Client: The target is the DUF5655 domain-containing protein from an Acidimicrobiales bacterium.
Target sequence: MCSPGLSLDDYFASAKPWEEPIFTVVRDHIATLGPVIVDPLRMGIKFKNGPMFLQLRSMKKWVALGFSLGTRLTSDRLSRKVIDYNNKYFHVINIDDPAMIDDEILGWITQAYHFVGGTHHDRPGSDPMVPDDIDDDLFNGKRS
Starting binder design: RAARLFVGNGALVILPGLSPAERAEQIEYIARYADAVERGEPAPEPEARLEELYRRWKARGGSQTRIVPLPVFREMRERARRARQ

Co-folded model of the target and the binder:
Amino acid sequence: MCSPGLSLDDYFASAKPWEEPIFTVVRDHIATLGPVIVDPLRMGIKFKNGPMFLQLRSMKKWVALGFSLGTRLTSDRLSRKVIDYNNKYFHVINIDDPAMIDDEILGWITQAYHFVGGTHHDRPGSDPMVPDDIDDDLFNGKRS
Amino acid sequence: RAARLFVGNGALVILPGLSPAERAEQIEYIARYADAVERGEPAPEPEARLEELYRRWKARGGSQTRIVPLPVFREMRERARRARQ
């Protein structure tokens, strides 16, 4: 069974009312870091800098905020066992109040953004600050 | 409301998978928005044809968007302008 993608406005039309304030805190922070792909799905929202670095998963009474780092955190804030796969460590923090997202969690999101960006092997000539779907032909940003 | 489909909170929302003509139309609106913000003027409302573009994009399966910080977009435009000179 395929789970088709949603537009962000359609996602929030059926989302639980507490999800959007949490998304907004996260979105406002990552918008200061650099370009990011936002991928709304039925079960939550994925954020990508090449690979996914952050996921907001819709749960019955909270948002499961998941992020990938190159190192394993040992924090009491983690809500689940850290998943270790191929030198990537996936962490989850259950968020039921946007105020829970403090500088420590924002700092981990920043680390995740740069971690996956640093491991992303882009097309030749790609500038990490230039969105792929606004390519050189549209802006004439090549050497021409 | 409609403007939030393409811009918001100091960042630009880019729709992937547009034709060159559609991309040019989106970029035209985004540039007007960026210029208005720089001059401290009210943000322009999207024209009906831009909202129709969004609906068509959704109808053909559009879902993912790209968020680009406004300073990054300005740098991209400046690089493109210099390359044409």
Everything discussed here, structures and outcomes alike, is computed; no binding has been measured.

Client: Take the first mutant of the starting design: Pro16→Leu/Pro44→Arg/Thr65→Val. What do the predictions say?

Consultant: Predicted affinity is much higher, so all three mutations carry forward as the current lead. In the binder's loop, Pro16 only grazes the target's Asp133, while Leu16 packs against the target's Ile37. On strand 2, residue 65 keeps its backbone-to-backbone hydrogen bond with the target's Val38, and Val65 adds side-chain packing on that same residue. Position 44, on helix 3, has no steady target contact before or after. The likely reason is the added greasy contact, but the three mutations come together and the pose shifts, so none can be credited alone.

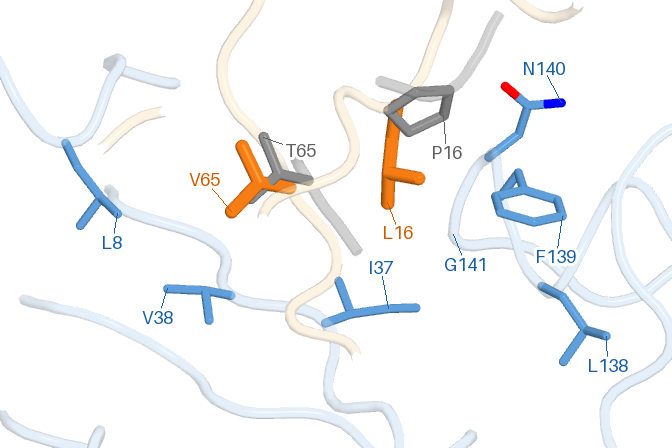
Thr65→Val and Pro16→Leu near the target's Ile37, Val38 and Leu138, with old side chains in gray, new ones in orange and target residues in blue. Here and below, any dashes link polar atoms that lie close in one sampled model; the discussion ignores those that don't recur across predictions.

Client: Next, Val7→Ala/Arg66→Glu/Pro69→Ile on the current lead. Does affinity move?

Consultant: It is predicted to be lower, and the lead stands. Arg66, on strand 2, lies across the target's Pro35 and Ile37; Glu66 touches that patch only lightly. In the loop, Val7 packs on the target's Arg27 and Ala31, and the smaller Ala7 keeps only Arg27. Ile69 trades Pro69's contact with Gly34 for one with Ala31. Binder residues Ile27 and Met76 also lose their packing on the target's Phe139. Shorter side chains at 7 and 66 probably cover less surface.

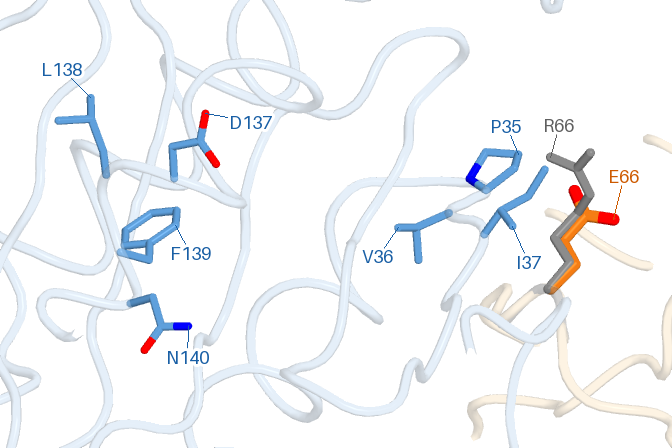
Arg66→Glu beside the target's Pro35, Val36 and Ile37.

Client: What about Leu16→Met/Val65→Leu/Ala80→Ile?

Consultant: Lower predicted affinity again, so the lead is unchanged. Met16 still packs on the target's Ile37, and position 80, on helix 4, has no steady contact with either residue. The visible change is on strand 2: Leu65 keeps the backbone bond to the target's Val38, but its side chain packs on Leu8 instead of Val38. Perhaps the larger Leu fits less well beside Val38. Ile27 and Met76 of the binder also lose Phe139, while Gln64 gains a hydrogen bond to the target's Asp39.

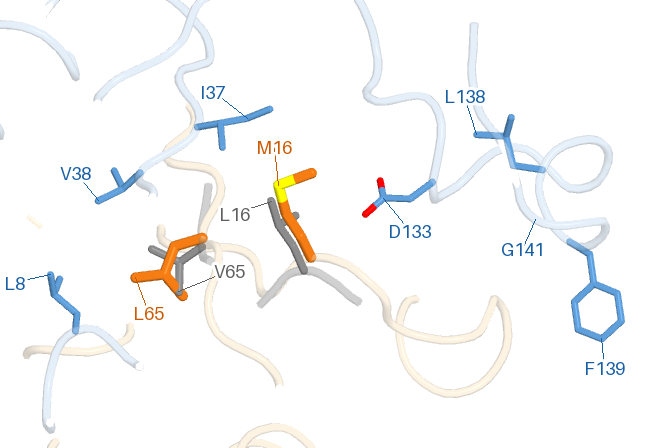
Val65→Leu and Leu16→Met near the target's Leu8, Ile37 and Val38.

Client: Now Leu16→Phe/Gln64→His/Arg66→Asn, still on the current lead.

Consultant: Predicted affinity is far lower, and none of these is kept. His64, in the loop before strand 2, actually looks well placed: it packs on the target's Ile37 and Asp39 and hydrogen-bonds to Asp39. The losses are at its neighbours. Phe16 gives up Ile37 and only brushes Pro131, while Asn66 leaves Pro35 and Ile37 for Met129. A plausible reading is that Phe is too bulky for the spot Leu16 fills, though the three effects can't be separated.

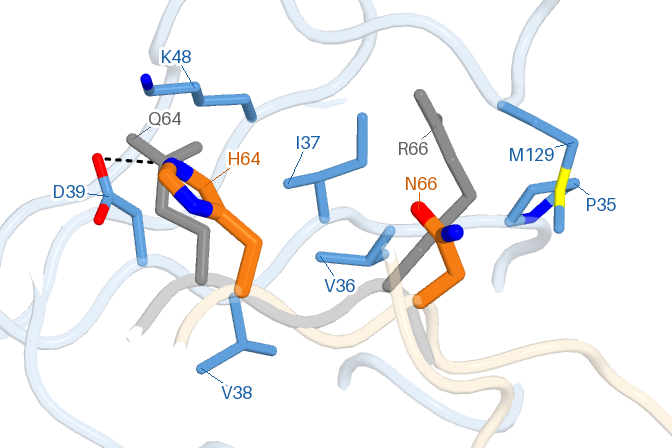
Arg66→Asn and Gln64→His near the target's Ile37, Asp39 and Met129.

Client: And the mutant Ile14→Leu/Leu16→Val/Arg79→Glu?

Consultant: Predicted affinity is essentially unchanged, so the current lead stays. That is surprising from the contacts. On helix 4, Arg79 has a salt bridge with the target's Asp127 and packs on Val130; Glu79 has neither. Val16 touches the target's Ile37 only weakly, and position 14, on strand 1, has no steady contact either way. Binder Ile67 does gain packing on Val36, but the contacts as a whole don't explain why affinity holds.

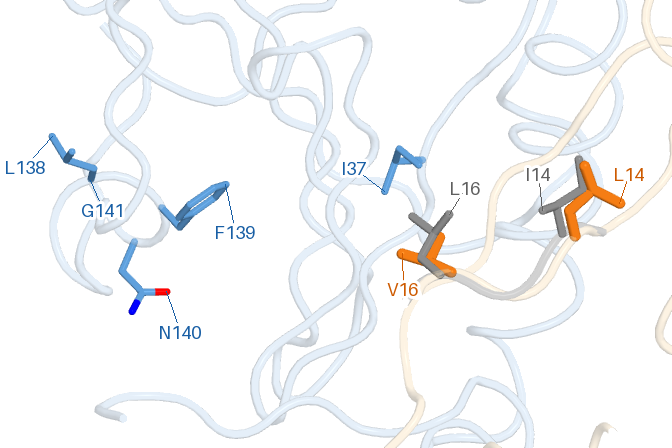
Leu16→Val and Ile14→Leu near the target's Ile37, Leu138 and Phe139.

Client: Consider Lys58→Glu/Gln64→Asn/Val65→Ala.

Consultant: Here predicted affinity is far lower, and the lead is kept. The mutant's pose is too uncertain to read its contacts, so only the lead's can be described. There, Lys58 on helix 3 packs on the target's Ser7 and forms a salt bridge with Asp10, Gln64 packs on Asp39, and Val65 packs on Val38. Glu58 would set a negative charge facing an acidic patch, which may well contribute, but the other two mutations could matter as much.

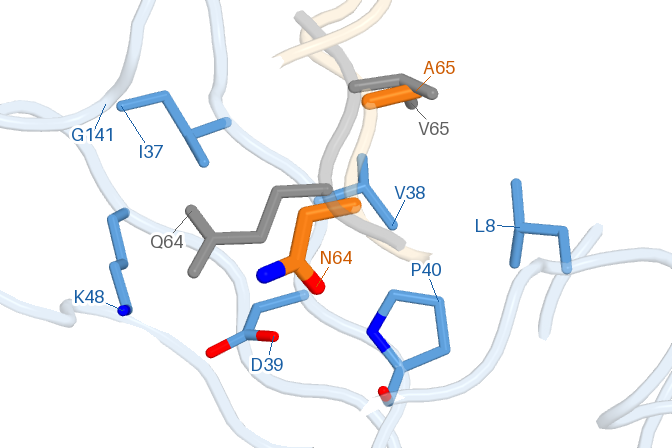
Val65→Ala and Gln64→Asn laid onto the earlier design's pose, near the target's Val38, Asp39 and Lys48.

Client: Asn9→Ile/Ala11→Val/Tyr54→Gln comes next. Up or down?

Consultant: Down: predicted affinity is lower and the lead remains. In the lead, Asn9's side chain hydrogen-bonds to the backbone of the target's Asp28; Ile9 packs on Asp28 but its side chain cannot make that bond. Ala11, on strand 1, packs on the target's Ala31, where Val11 makes only slight contact. Tyr54, on helix 3, both hydrogen-bonds to and packs on Asp9, and Gln54 does neither. Lost polar contacts are a reasonable explanation, shared between positions 9 and 54.

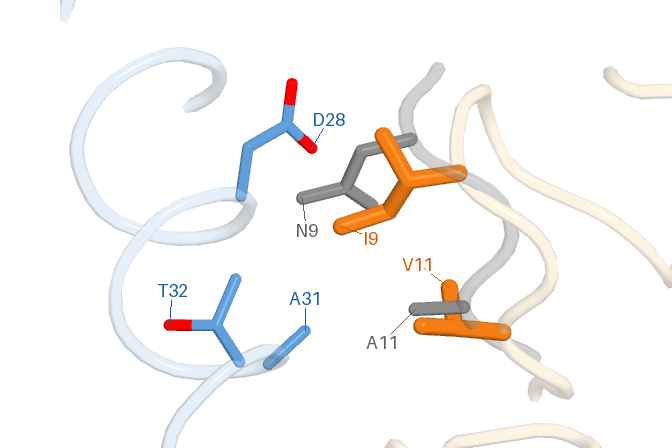
Asn9→Ile and Ala11→Val near the target's Asp28 and Ala31.

Client: Try Tyr54→Asn/Arg66→Glu/Ile67→Asn on the same lead.

Consultant: This mutant also has lower predicted affinity and is dropped. Ile67 sits mid-strand in the binder, packing on the target's Arg27, Ala31 and Val38 and sharing a backbone hydrogen bond with Val36. Asn67 keeps only a faint touch on Arg27. Asn54 loses Asp9, and Glu66 loses Pro35 and Ile37. Polar Asn probably suits the largely greasy surroundings of position 67 poorly, although all three positions lose contact at once.

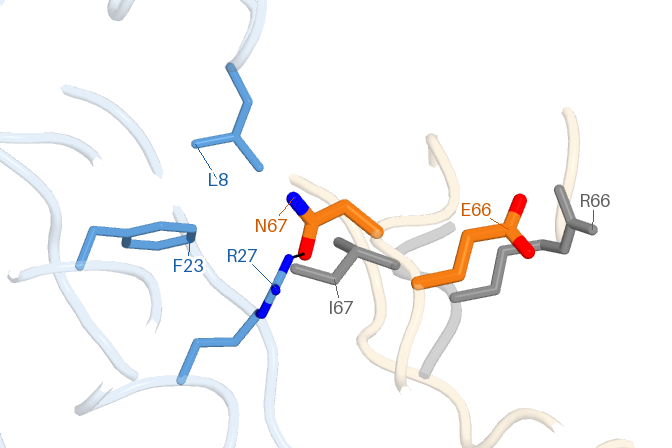
Ile67→Asn and Arg66→Glu, with the old binder laid onto the new pose, near the target's Leu8, Phe23 and Arg27.

Client: What happens with Leu16→Pro/Arg23→Gln/Arg66→Leu?

Consultant: Predicted affinity falls, leaving the lead as it was. Leu66 does well on contacts, packing on the target's Pro35, Val36 and Ile37. Pro16, however, loses Ile37 altogether, and Gln23, on helix 2, loses the light contact that Arg23 has with Asp133, Phe139 and Asn140. Gln also lacks Arg's positive charge, a likely handicap near an aspartate. Elsewhere, binder Arg4 gains a salt bridge with the target's Glu20, evidently not enough to compensate.

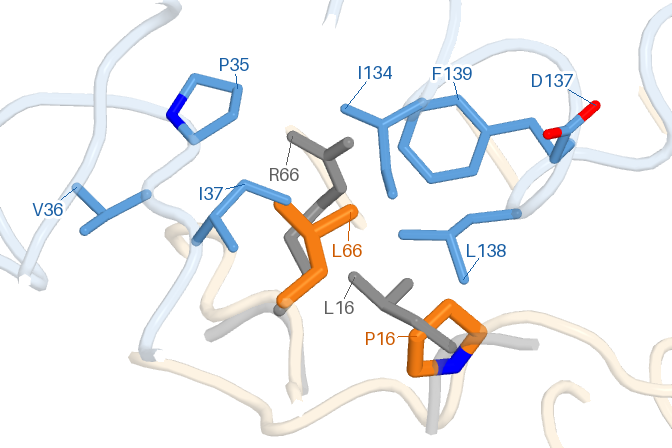
Arg66→Leu and Leu16→Pro near the target's Pro35, Ile37 and Leu138.

Client: And Val65→Ala/Arg77→His/Ala80→Lys?

Consultant: Much lower predicted affinity; the current lead holds. Positions 77 and 80, both on helix 4, have no steady target contact before or after. Ala65 retains the backbone bond to the target's Val38 but no longer packs on it, plausibly because its side chain is so small. Binder Val72 also loses the target's Pro35 as the pose shifts. The loss at 65 is the clearest direct change, but it isn't isolated from the other two mutations.

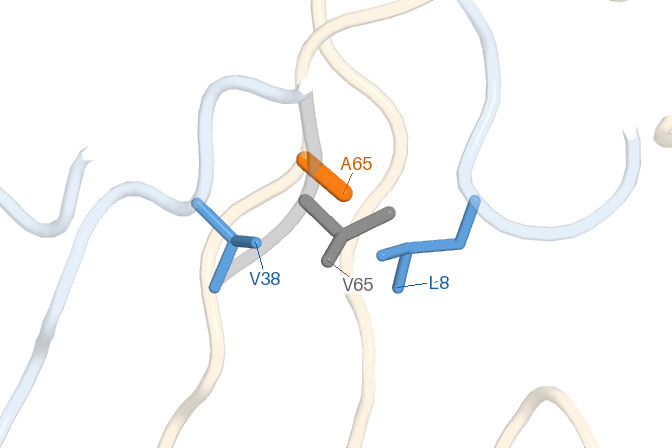
Val65→Ala near the target's Leu8 and Val38.

Client: Leu15→Glu/Arg79→Tyr/Ala80→Asp, then?

Consultant: Predicted affinity is lower, so nothing is adopted. Only position 79 touches the target directly: Arg79 has its salt bridge with Asp127 and packs on Val130, and Tyr79 has no steady contact. Tyr carries no positive charge to offer Asp127, which may be part of the cause. Since Arg79→Glu lost the same contacts in a mutant that held level, this can't be the whole story. Asn9's hydrogen bond to the Asp28 backbone goes too.

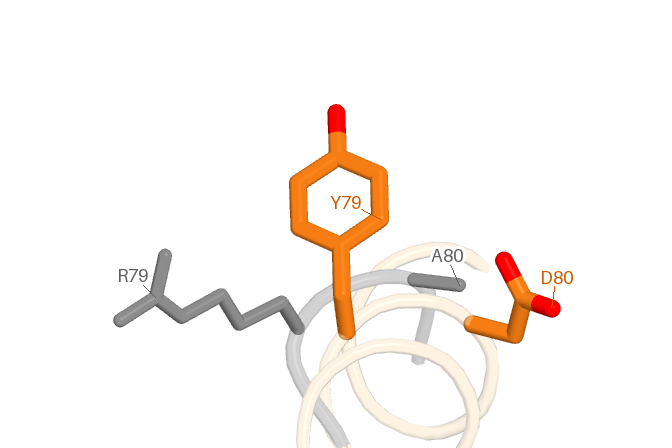
Ala80→Asp and Arg79→Tyr, with the old binder laid onto the new pose and no target residue close enough to be drawn.

Client: How about Lys58→Arg/Arg77→Met/Ala80→Glu?

Consultant: There is no real change in predicted affinity, and the lead is retained. Lys58 packs on the target's Ser7 and pairs with Asp10; Arg58 packs on Asp9 and forms salt bridges with both Asp9 and Asp10. The positive charge is preserved, which fits the steady result. Positions 77 and 80 remain without steady contact, while binder residues Ile27 and Met76 lose Phe139, perhaps offsetting the extra salt bridge.

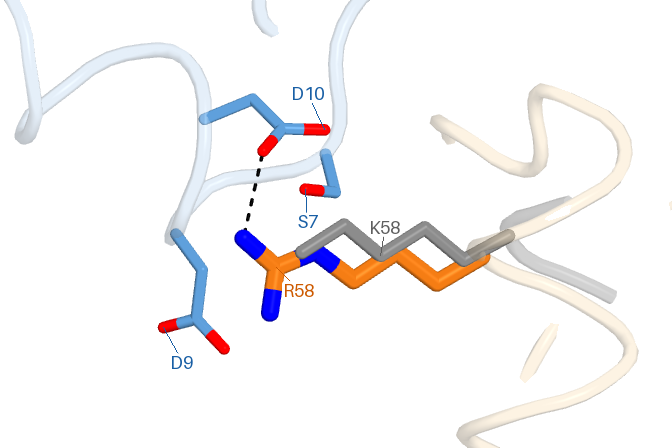
Lys58→Arg near the target's Ser7, Asp9 and Asp10.

Client: The next mutant is Gly17→Pro/Gln64→Glu/Val65→Thr.

Consultant: It comes out with far lower predicted affinity, and the lead stays. Glu64 gains a salt bridge with the target's Lys48 but also sits close to Asp39, a like charge that probably costs something. Thr65 keeps the backbone bond to Val38 without the packing. Pro17, in the loop, just grazes Phe139, and neighbouring Leu16 loses Ile37. Those losses come together, so no one mutation can be blamed.

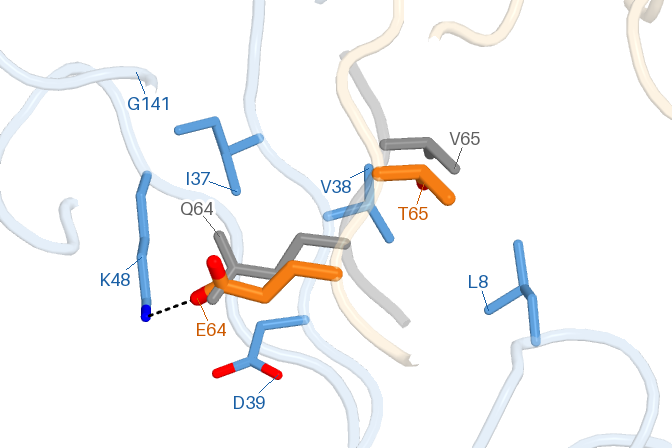
Gln64→Glu and Val65→Thr near the target's Val38, Asp39 and Lys48.

Client: Then Gly8→Leu/Leu12→Phe/Arg56→Ala on the current lead?

Consultant: Predicted affinity is higher, and all three mutations join the lead. Gly8, in the loop before strand 1, has no steady target contact, whereas Leu8 packs on the target's Arg27. Positions 12, on strand 1, and 56, on helix 3, have none before or after. With the shifted pose, binder Arg66 packs on Phe139, Ile67 on Val36, and Arg79 forms a salt bridge with Asp135. Leu8's added side chain is a likely contributor, not a proven one, and Asn9's bond to Asp28 is lost along the way.

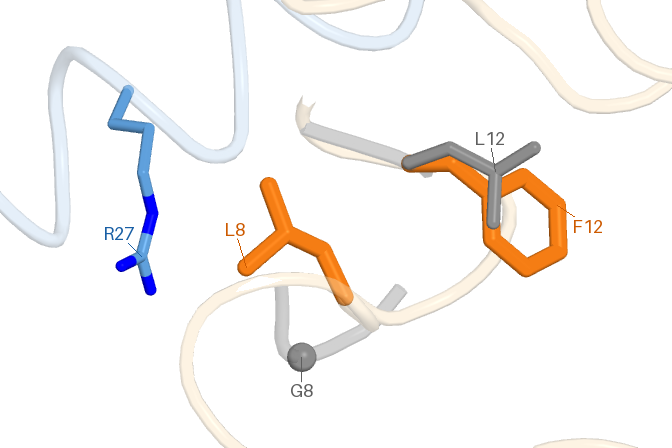
Gly8→Leu and Leu12→Phe near the target's Arg27.

Client: Starting from that new lead, what does Leu8→Pro/Val65→Ala/Arg79→Leu do?

Consultant: It makes predicted affinity far lower, so the new lead stands. Arg79 is now a busy residue: its side chain hydrogen-bonds to the backbone of the target's Ile134, forms salt bridges with Asp135 and Asp137, and packs on Ile134 and Leu138. Leu79 has none of this, and being uncharged it cannot replace the salt bridges. Pro8 barely reaches Arg27, and Ala65 again loses its packing on Val38, so the blame is shared.

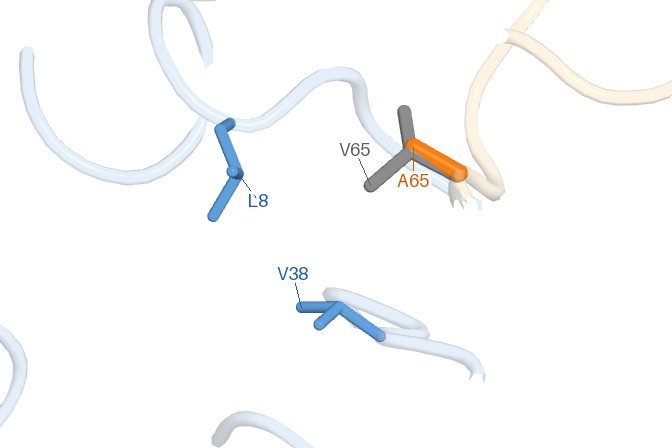
Val65→Ala near the target's Leu8 and Val38.

Client: Leu8→Ala/Ala11→Lys/Arg23→Trp is another option on this lead.

Consultant: Predicted affinity drops a long way, and the lead is unchanged. In the new pose Arg23 forms salt bridges with the target's Asp133 and Asp135; Trp23 has no steady contact and no charge to pair with them. Ala8 loses Arg27, and Lys11 loses the slight touch on Ala31. Binder Phe12 picks up Arg27 and Ala31, but Leu16, Tyr54 and Val72 each lose a contact. The missing charge at 23 is a sensible partial explanation.

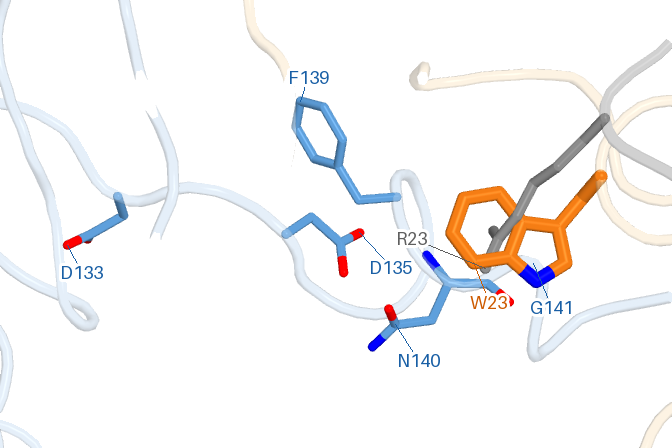
Arg23→Trp near the target's Asp133, Asp135 and Phe139.

Client: What of Gly17→Glu/Tyr54→Phe/Arg79→Tyr?

Consultant: Far lower predicted affinity, with no change of lead. The mutant's pose can't be trusted, so its contacts are left unread. In the lead, Gly17 has no steady contact, Tyr54 hydrogen-bonds to and packs on the target's Asp9, and Arg79 holds Asp135 and Asp137. Phe54 lacks Tyr's hydroxyl and Tyr79 lacks Arg's charge, so both probably give up polar contacts.

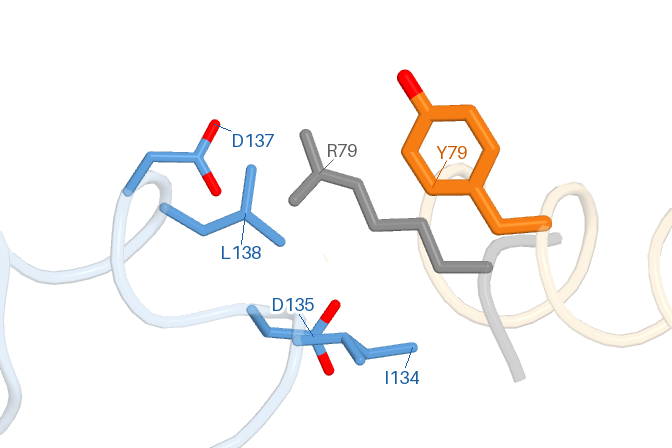
Arg79→Tyr laid onto the earlier design's pose, near the target's Ile134, Asp135 and Asp137.

Client: Ala11→Met/Arg23→Tyr/Lys58→Glu?

Consultant: Predicted affinity is again far lower, and the lead is kept. Met11 gains packing on the target's Asp28 and Ala31, yet Tyr23 loses both of Arg23's salt bridges. Glu58 still packs on Ser7 and hydrogen-bonds to it, but now places a negative charge near Asp9 and Asp10, where Lys58 had paired with both. Charge is the likely theme, at 23, at 58 or at both.

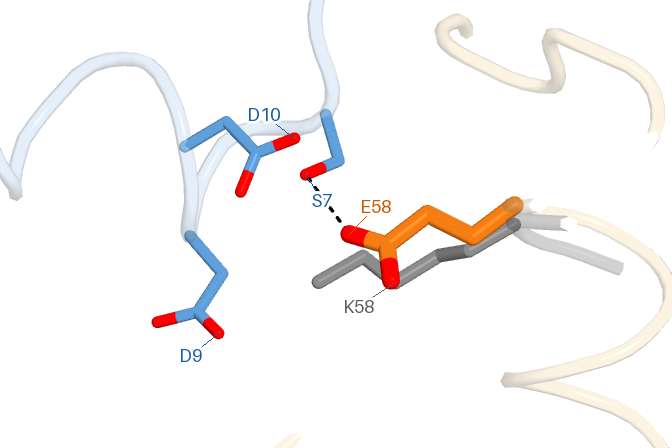
Lys58→Glu near the target's Ser7, Asp9 and Asp10.

Client: And Ala11→Trp/Trp57→Gln/Lys58→Tyr?

Consultant: Predicted affinity is far lower, and the lead does not change. With no reliable pose for this mutant, the lead's contacts are the only guide: Trp57 and Lys58, side by side on helix 3, both pack on the target's Ser7, and Lys58 pairs with Asp9 and Asp10. Tyr58 has no positive charge for those aspartates, a probable part of the loss. Trp11 is also far larger than Ala11, so the cause stays open.

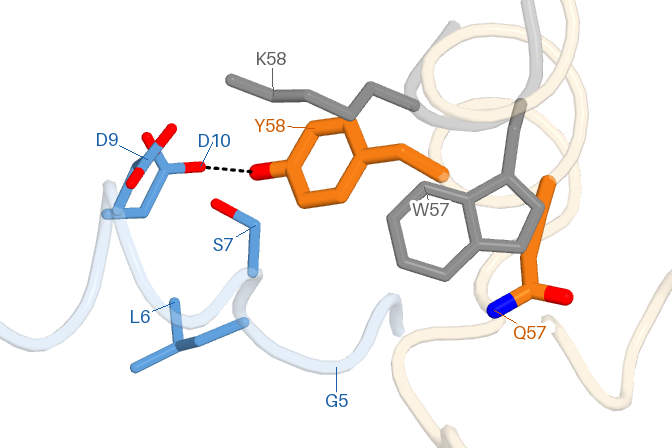
Lys58→Tyr and Trp57→Gln near the target's Ser7, Asp9 and Asp10.

Client: So which design ends up best?

Consultant: The lead carrying Gly8→Leu, Leu12→Phe, Pro16→Leu, Pro44→Arg, Arg56→Ala and Thr65→Val. Its predicted affinity is much higher than the starting design's, and its interface is confidently modelled.
Final design: RAARLFVLNGAFVILLGLSPAERAEQIEYIARYADAVERGEPAREPEARLEELYRAWKARGGSQVRIVPLPVFREMRERARRARQ

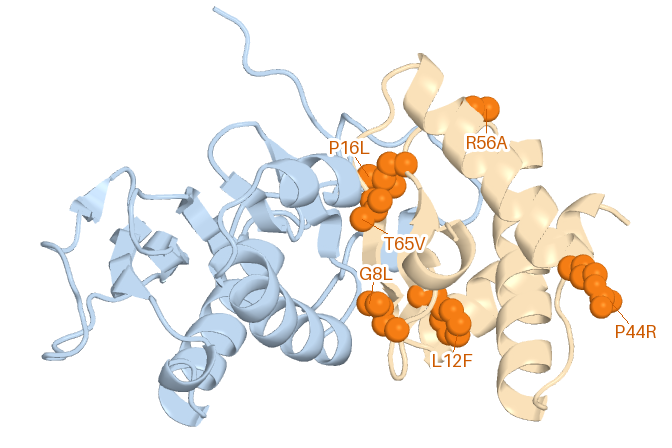
The whole final complex, with the target in pale blue, the binder in pale orange and the side chains that differ from the start as orange spheres.

Client: What does this target want from a binder?

Consultant: The predictions favor a greasy strand flanked by positive charge. Binder residues 65 and 67 pair by backbone with the target's Val38 and Val36. Val is the best residue seen at 65, with Ala, Thr and Leu all appearing in weaker mutants, and Ile67 should stay hydrophobic. Leu suits 16, against Ile37, though Val came in a mutant that held level; Leu also suits 8, against Arg27.

The target's aspartates call for basic side chains: Lys or Arg at 58 for Asp9 and Asp10, Arg at 23 for Asp133 and Asp135, and Arg at 79 for Asp135 and Asp137. The case at 79 is less firm, because Glu there was tolerated in the earlier lead. Tyr54 is best kept for Asp9, Arg66 for its packing on Ile37 and Phe139, and Gln64 beside Asp39.

Avoid acids at 58, where both Glu mutants fared far worse, and be wary of larger residues at 11. Changes at 80, which touches nothing, never came with a gain. Because mutations always arrived in threes, each of these preferences is a lean, not a proof.